A tyrosine on a loop, next to a phenylalanine, marks one end of this site on a HEPN domain-containing protein from Adlercreutzia. The site continues across a helical face to a cluster of acidic side chains.

Target sequence: MNSDPDYLGGQASFHAQQRAEKYAKAVALEVLGSYGRTHQIDDLIEAVAQAKEIEVPEEILDHAAQLSAYVTMARYPAGFEISAEDAREAIAYSDEVVGFLVDIGFGKILGMEGE

Starting nanobody (VHH): QVQLVESGGGLVQAGDSLRLSCAASGRTGRLGGMAWFRQAPGKEREFVAAIRKVFGPTYYADSVRGRFTISKDNAKNTVNLRMNSLKSEDTAIYYCAANRRDIPPPEFRPDEDTYWGQGTQVTVSS

A model of the two together, with the target as the first chain:
Amino acid sequence: MNSDPDYLGGQASFHAQQRAEKYAKAVALEVLGSYGRTHQIDDLIEAVAQAKEIEVPEEILDHAAQLSAYVTMARYPAGFEISAEDAREAIAYSDEVVGFLVDIGFGKILGMEGE
Amino acid sequence: QVQLVESGGGLVQAGDSLRLSCAASGRTGRLGGMAWFRQAPGKEREFVAAIRKVFGPTYYADSVRGRFTISKDNAKNTVNLRMNSLKSEDTAIYYCAANRRDIPPPEFRPDEDTYWGQGTQVTVSS
């Protein structure tokens, strides 16, 4: 594995987005029976929450929207780098978004650690 | 709902510089990018510059490349356009625009979900 911090940051950020997207699609399949052809994690969250009549905190949607930007970054020309700070932020947002998705998709109470 | 308010327009002489600002308020956290358009009398609205809300490149129309600089201040939810070496051809109403989706300039196409500001007049006299 490349030990260059900037290289690892780019991989970590992309993996963080991919993880959140996969959870969003899995929850959408479970709750809605299908999902669109979107990489827009925030749209998937909104659709699931609407079906379950759950209000989504704005910060969850904001952070999910920011994660979706990493999809287009994977297609940038060679030489573009994601900072370590951006990578840490992407990981934190992914964890938060995935946690929310699990809570609303499996009926757990939002905002508390799982039972 | 997102509201966009432009400021900084005015009357200047050719060769001068001017700085436009666009303040965004409301549900701004899901915006993917912001852009400047302009409309001269009798012409269609045309793209000027665009910037992503997150990291990434900036984009410019060929007619302004090298003279205009778009920048952002995420803490203030503002996007700025610094216009150097202004020409009479730059006379127009300048509009701030925003979309939920981050659409790079070759693909930034206003649609029914695009938010627009009211516009700010820039007049460049000879």
């Amino acid at each position: 594995m490349n030990s260059d911090p900037d290289y690892l940051g780019g991989q970590a950020s992309f993996h963080a987005q991919q993880r959140a997207e996969k959870y969003a699609k899995a929850v959408a399949l479970e709750v809605l029976g299908s999902y669109g052809r979107t990489h827009q994690i925030d749209d998937l969250i909104e659709a699931v929450a609407q079906a379950k009549e759950i209000e989504v905190p704005e910060e969850i949607l904001d952070h999910a929207a920011q994660l979706s930007a990493y999809v287009t970054m994977a297609r940038y020309p060679a030489g573009f780098e994601i900072s370590a700070e951006d990578a840490r932020e992407a990981i934190a947002y992914s964890d938060e978004v995935v946690g929310f998705l699990v809570d609303i998709g499996f009926g757990k109470i939002l905002g508390m650690e799982g039972e | 709902q997102v509201q966009l308010v432009e400021s900084g327009g005015g009357l200047v002489q050719a060769g001068d510089s001017l700085r436009l600002s666009c303040a965004a308020s409301g549900r701004t956290g899901r915006l993917g990018g912001m852009a400047w358009f302009r409309q001269a009398p009798g012409k269609e609205r045309e793209f000027v510059a665009a910037i992503r809300k997150v990291f990434g490149p900036t984009y410019y129309a060929d007619s302004v490349r090298g003279r205009f600089t778009i920048s952002k201040d995420n803490a203030k939810n503002t996007v700025n356009l610094r216009m150097n070496s202004l020409k009479s051809e730059d006379t127009a109403i300048y509009y701030c625009a925003a979309n939920r989706r981050d659409i790079p300039p070759p693909e930034f196409r206003p649609d029914e979900d695009t938010y627009w500001g009211q516009g700010t007049q820039v007049t460049v006299s000879s």

Residues are numbered sequentially along each chain, not by an antibody scheme. All structures and binding outcomes here are computed; none has been measured. Each trial makes replacements in the nanobody and is compared with the parent sequence, the best design so far.

What does R30->Q + V54->I + G56->Y do to the starting design?

Prediction: Computed binding goes down sharply, and no reliable complex emerges. In the parent, R30 of CDR1 lies against target D42, L61 and A65 and forms salt bridges with D42, D43 and E46, which neutral glutamine cannot do. The CDR2 replacements add bulk near target Q66 and F80 and may also contribute.

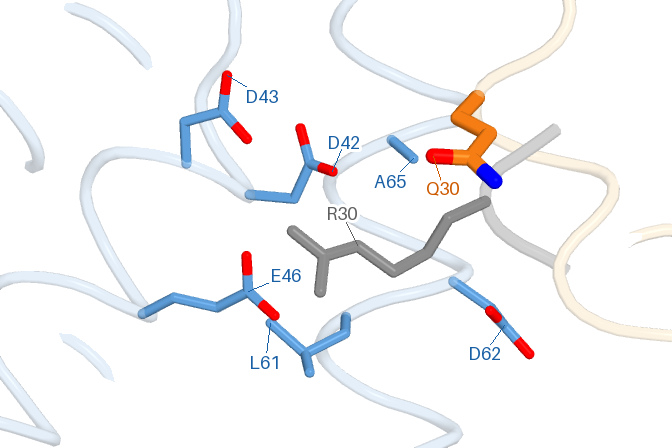
R30->Q near target D42, D43 and E46, with the old side chain gray, the new one orange and target residues blue. Each close-up shows one of several predicted models, with close polar atoms joined by dashes; some don't hold up in repeat predictions, and the text doesn't count them.

How does R27->L + G29->D + F55->L fare?

Prediction: It ranks far worse, with no dependable binding mode. Leucine cannot keep the salt bridge from R27 to target E58, and D29 puts a negative charge near target D62. The parent's F55 rests on target Y70, M73 and F80; this trial cannot separate the effect of shrinking it.

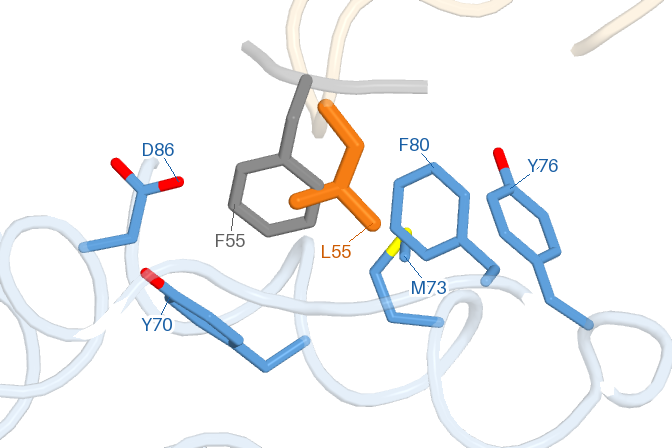
F55->L, overlaid on the parent's pose, with target Y70, M73 and F80.

What about R52->Q + F55->L + D102->I?

Prediction: Predicted binding is improved, and this becomes the parent sequence. Q52 gives up arginine's hydrogen bond to the target A69 backbone but keeps the one to Y76. L55 trades target M73 for A69, Y76 and I82 while retaining Y70 and F80, so leucine here is unlikely to explain the previous loss alone. In CDR3, I102 meets target S68 and A69, where aspartate had no stable contact. Broader nonpolar packing plausibly helps.

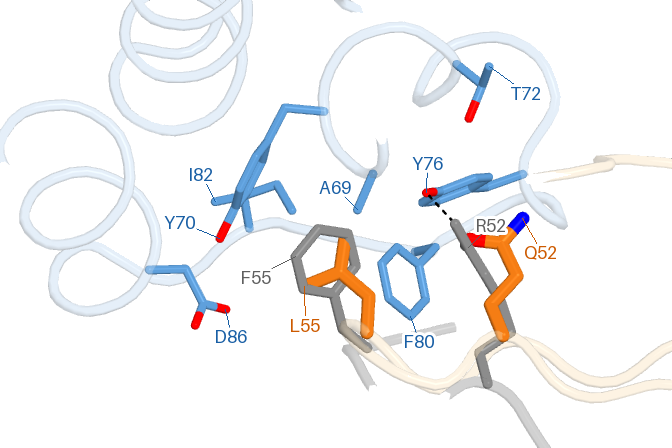
F55->L and R52->Q among target A69, Y70, Y76, F80 and I82.

What follows from R27->F + Q52->D + I102->V?

Prediction: The variant scores far below its parent and cannot be placed reliably. The charge pairing with target E58 is again removed. Both other side chains get shorter, so D52 may fall short of target Y76, and V102 of S68 and A69.

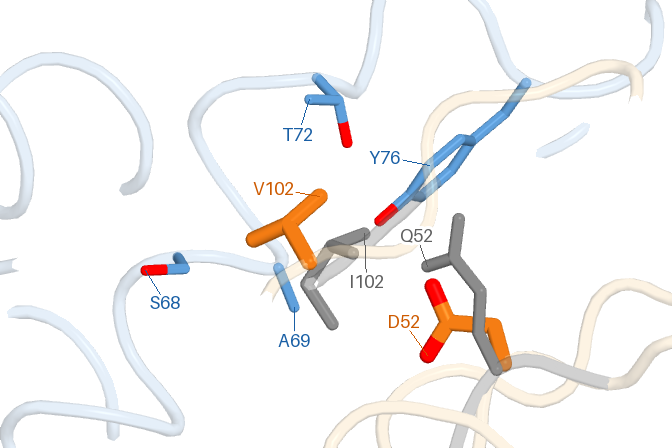
I102->V and Q52->D, overlaid on the parent's pose, with target S68, A69 and Y76.

And the two proline replacements, P57->I + P104->G?

Prediction: The pair is computed to be favorable and is carried forward. I57 keeps proline's contacts with target Y76 and F80 but not P77, while G104 leaves T72, R75 and Y76. Binder V54 gains target Y70, though Q52 loses Y76 and L55 loses A69. These mostly lost contacts do not explain the gain; freer loop backbones might.

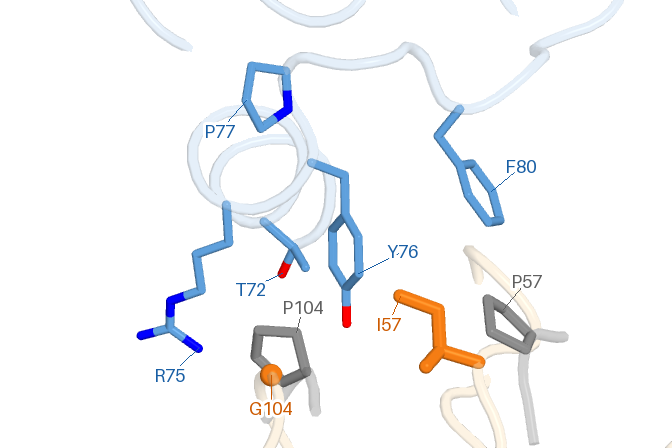
P57->I and P104->G beside target T72, R75, Y76, P77 and F80.

What is the effect of V54->Y + R100->T?

Prediction: Predicted binding is greatly reduced, leaving no credible complex. V54 sits against target Q66, A69 and Y70, where a tyrosine ring may not fit. Threonine also removes the salt bridges from R100 to target D42 and D43.

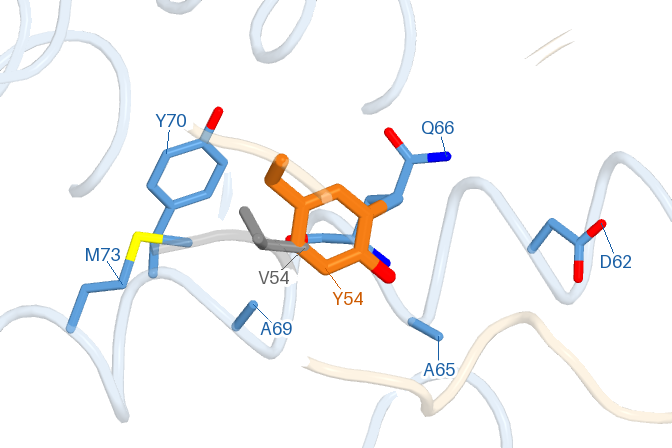
V54->Y near target Q66, A69 and Y70.

Where does R30->D + I57->T + G104->F land?

Prediction: It ranks far worse, without a trustworthy pose. D30 reverses the charge facing target D42, D43 and E46, making repulsion likely. T57 offers less nonpolar surface to target Y76 and F80, and F104 adds bulk where glycine had no lasting contact.

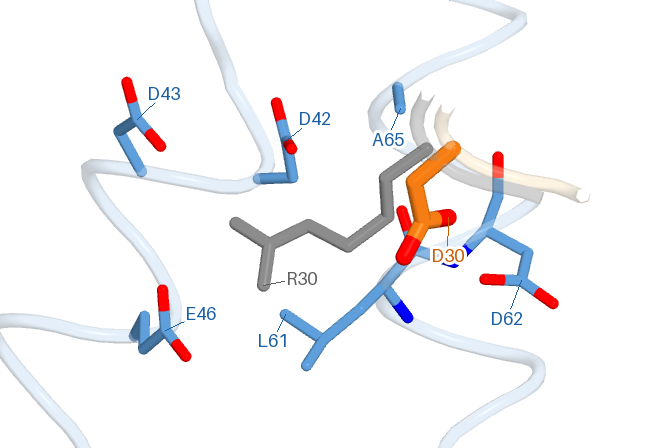
R30->D, overlaid on the parent's pose, with target D42, D43 and E46.

What happens with G32->L + R100->T + P110->V?

Prediction: Computed binding goes up, giving a new parent. L32 reaches target A65, which glycine did not. T100 exchanges the salt bridges to target D42 and D43 for a backbone hydrogen bond with Q40, while position 110 stays off the interface. Binder G29 and I102 gain backbone hydrogen bonds to target Q66 and Q40, respectively, and I102 also meets H39. R100 thus appears dispensable, casting suspicion on V54->Y in the earlier trial.

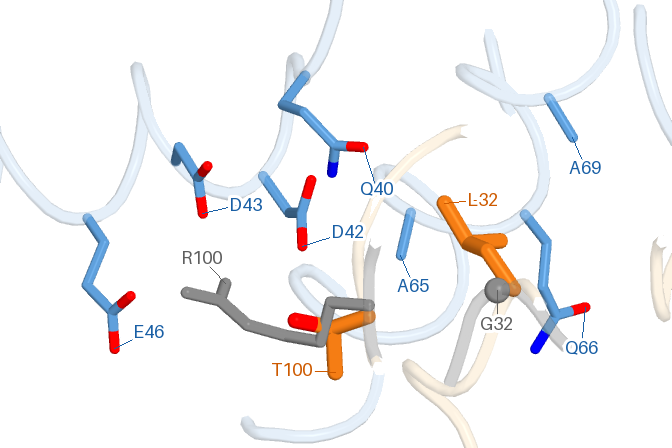
R100->T and G32->L with target Q40, D42, D43 and A65.

How does R27->H + G56->M compare?

Prediction: This pair scores far below the parent. H27 makes a hydrogen bond to target E58 in place of a salt bridge, and M56, like glycine, finds no steady partner. The bond from binder G29 to target Q66 and the salt bridge from R101 to target D43 also vanish. A shorter, mostly neutral histidine may anchor CDR1 poorly, although M56 could share responsibility.

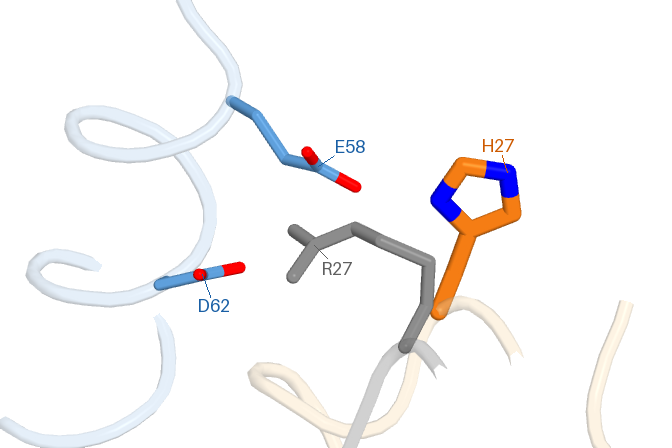
R27->H beside target E58 and D62.

What comes of G29->K + R30->N + L32->Y + P105->Y?

Prediction: The set is computed to be strongly unfavorable, with no settled pose. N30 cannot form arginine's three salt bridges. The other replacements enlarge residues lying against target Q66, A65 and R75, so crowding is also possible.

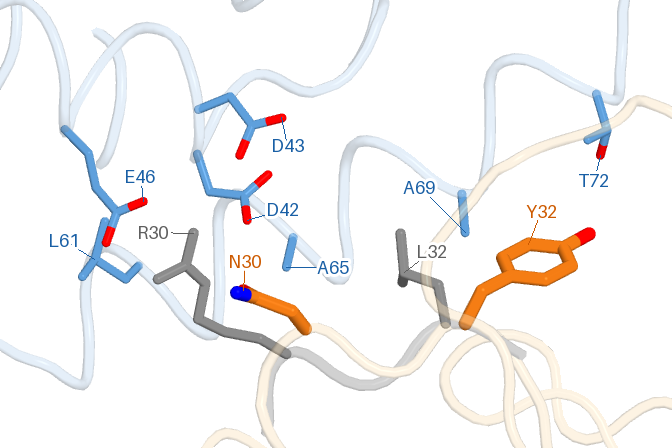
R30->N and L32->Y near target D42, D43, E46 and A65.

What does I57->E + Y59->K + T100->P change?

Prediction: Predicted binding is reduced. E57 hydrogen bonds to target Y76 but loses isoleucine's contact with F80, and K59 drops a marginal contact with Y76. P100, which has no backbone NH, only grazes target Q40 where threonine made a backbone bond. Binder I102 loses its packing against target H39 and Q40, and G29 its bond to Q66.

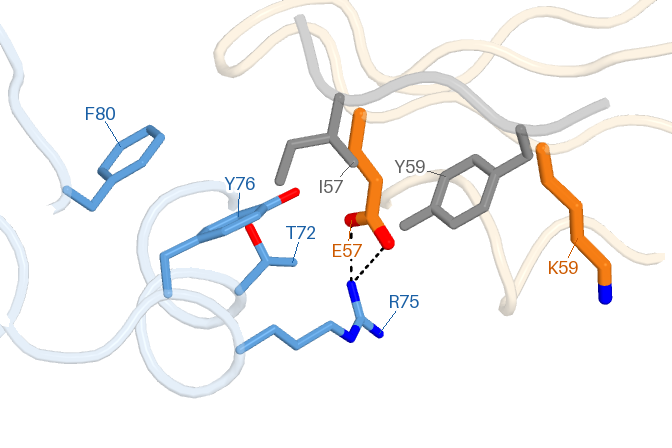
I57->E and Y59->K beside target Y76 and F80.

How about R30->N + R101->H + P105->Q?

Prediction: Computed binding falls steeply, and the model finds no convincing arrangement. Both arginines that pair with target D43 are gone, probably leaving the acidic cluster without a countercharge. Q105 also replaces the proline lying against target R75.

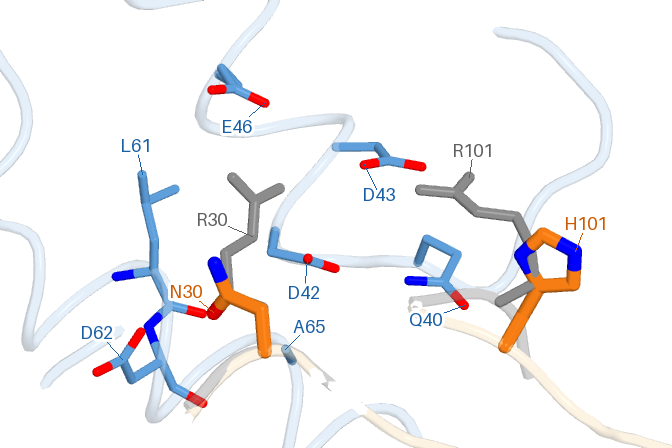
R30->N and R101->H, overlaid on the parent's pose, with target D42, D43 and E46.

What results from R30->G + V54->I + Y59->W?

Prediction: It ranks far worse and yields no reliable pose. Glycine offers neither arginine's charge nor its packing against target L61 and A65. I54 may crowd target Q66, A69 and Y70, while W59 enlarges a residue at the edge of Y76.

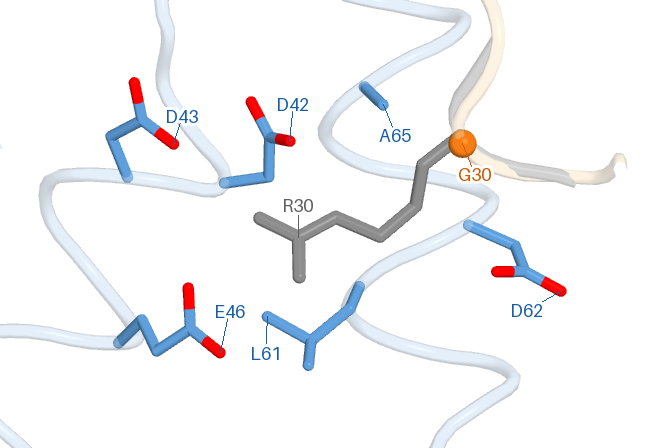
R30->G, overlaid on the parent's pose, with target D42, D43, E46, L61 and A65.

Where does L55->I + R101->Y + P105->I stand?

Prediction: Predicted binding is essentially unchanged, and the parent stays. I55 covers target Y70, M73 and F80, as leucine now does. Y101 loses the salt bridge to target D43 and just brushes Q40, and I105 only skims R75. The R101 bridge seems expendable, at least with R30 present.

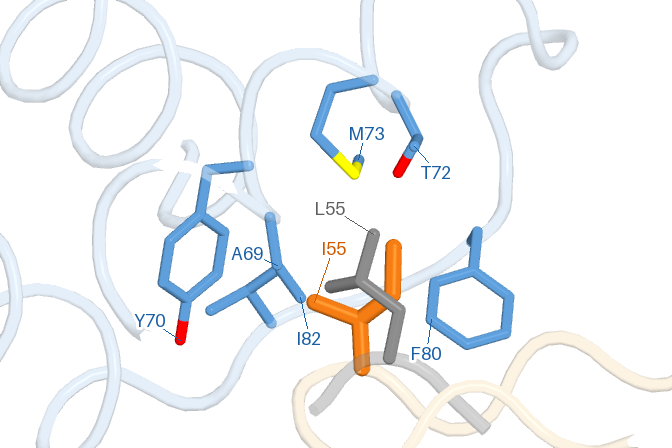
L55->I against target Y70, M73 and F80.

What does G33->I + N99->S + P105->A + D113->F bring?

Prediction: The variant scores above its parent and is kept. None of the new side chains touches the target consistently, and A105 gives up proline's contact with target R75. Binder Y59 gains a hydrogen bond to target Y76. The effect may be indirect, through loop shape, and no single replacement can be credited.

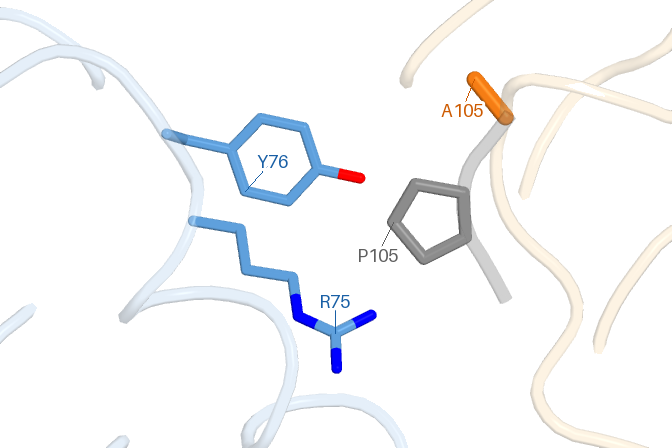
P105->A near target R75 and Y76.

Which design ranks best overall?

That last variant does. It ranks far better than the start in predicted binding, and its interface is modelled with confidence.

Final nanobody: QVQLVESGGGLVQAGDSLRLSCAASGRTGRLLIMAWFRQAPGKEREFVAAIQKVLGITYYADSVRGRFTISKDNAKNTVNLRMNSLKSEDTAIYYCAASTRIIGAPEFRVDEFTYWGQGTQVTVSS

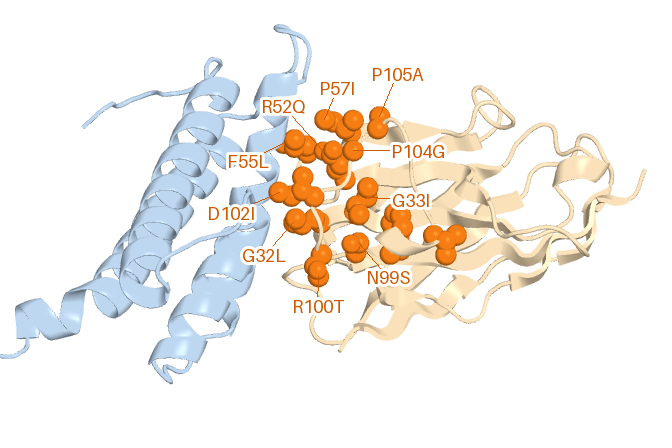
The final complex, with the target pale blue, the nanobody pale orange and side chains that differ from the start as orange spheres.

What does this target want from a binder?

At the acidic end, the predictions favor long, positive side chains: R30 against target D42, D43 and E46, and R27 against E58 and D62. Every trial replacing either ranks far worse, though neither is replaced alone. The arginines at binder positions 100 and 101 appear less important.

Across the helical face and aromatic loop, they favor aliphatic packing: L32 on target A65; V54 on Q66, A69 and Y70; leucine or isoleucine at 55 on Y70, M73 and F80; I57 on Y76 and F80; and I102 on H39, Q40, S68 and V71. In the final model, binder Q52 and Y59 hydrogen bond to target Y76, while backbone bonds link G29 to target Q66, and T100 and I102 to Q40.

Judging from combined replacements, the predictions argue against neutral or acidic residues at binder positions 27 and 30, anything larger than valine at 54, bulk at 56, polar residues at 57 and proline at 100.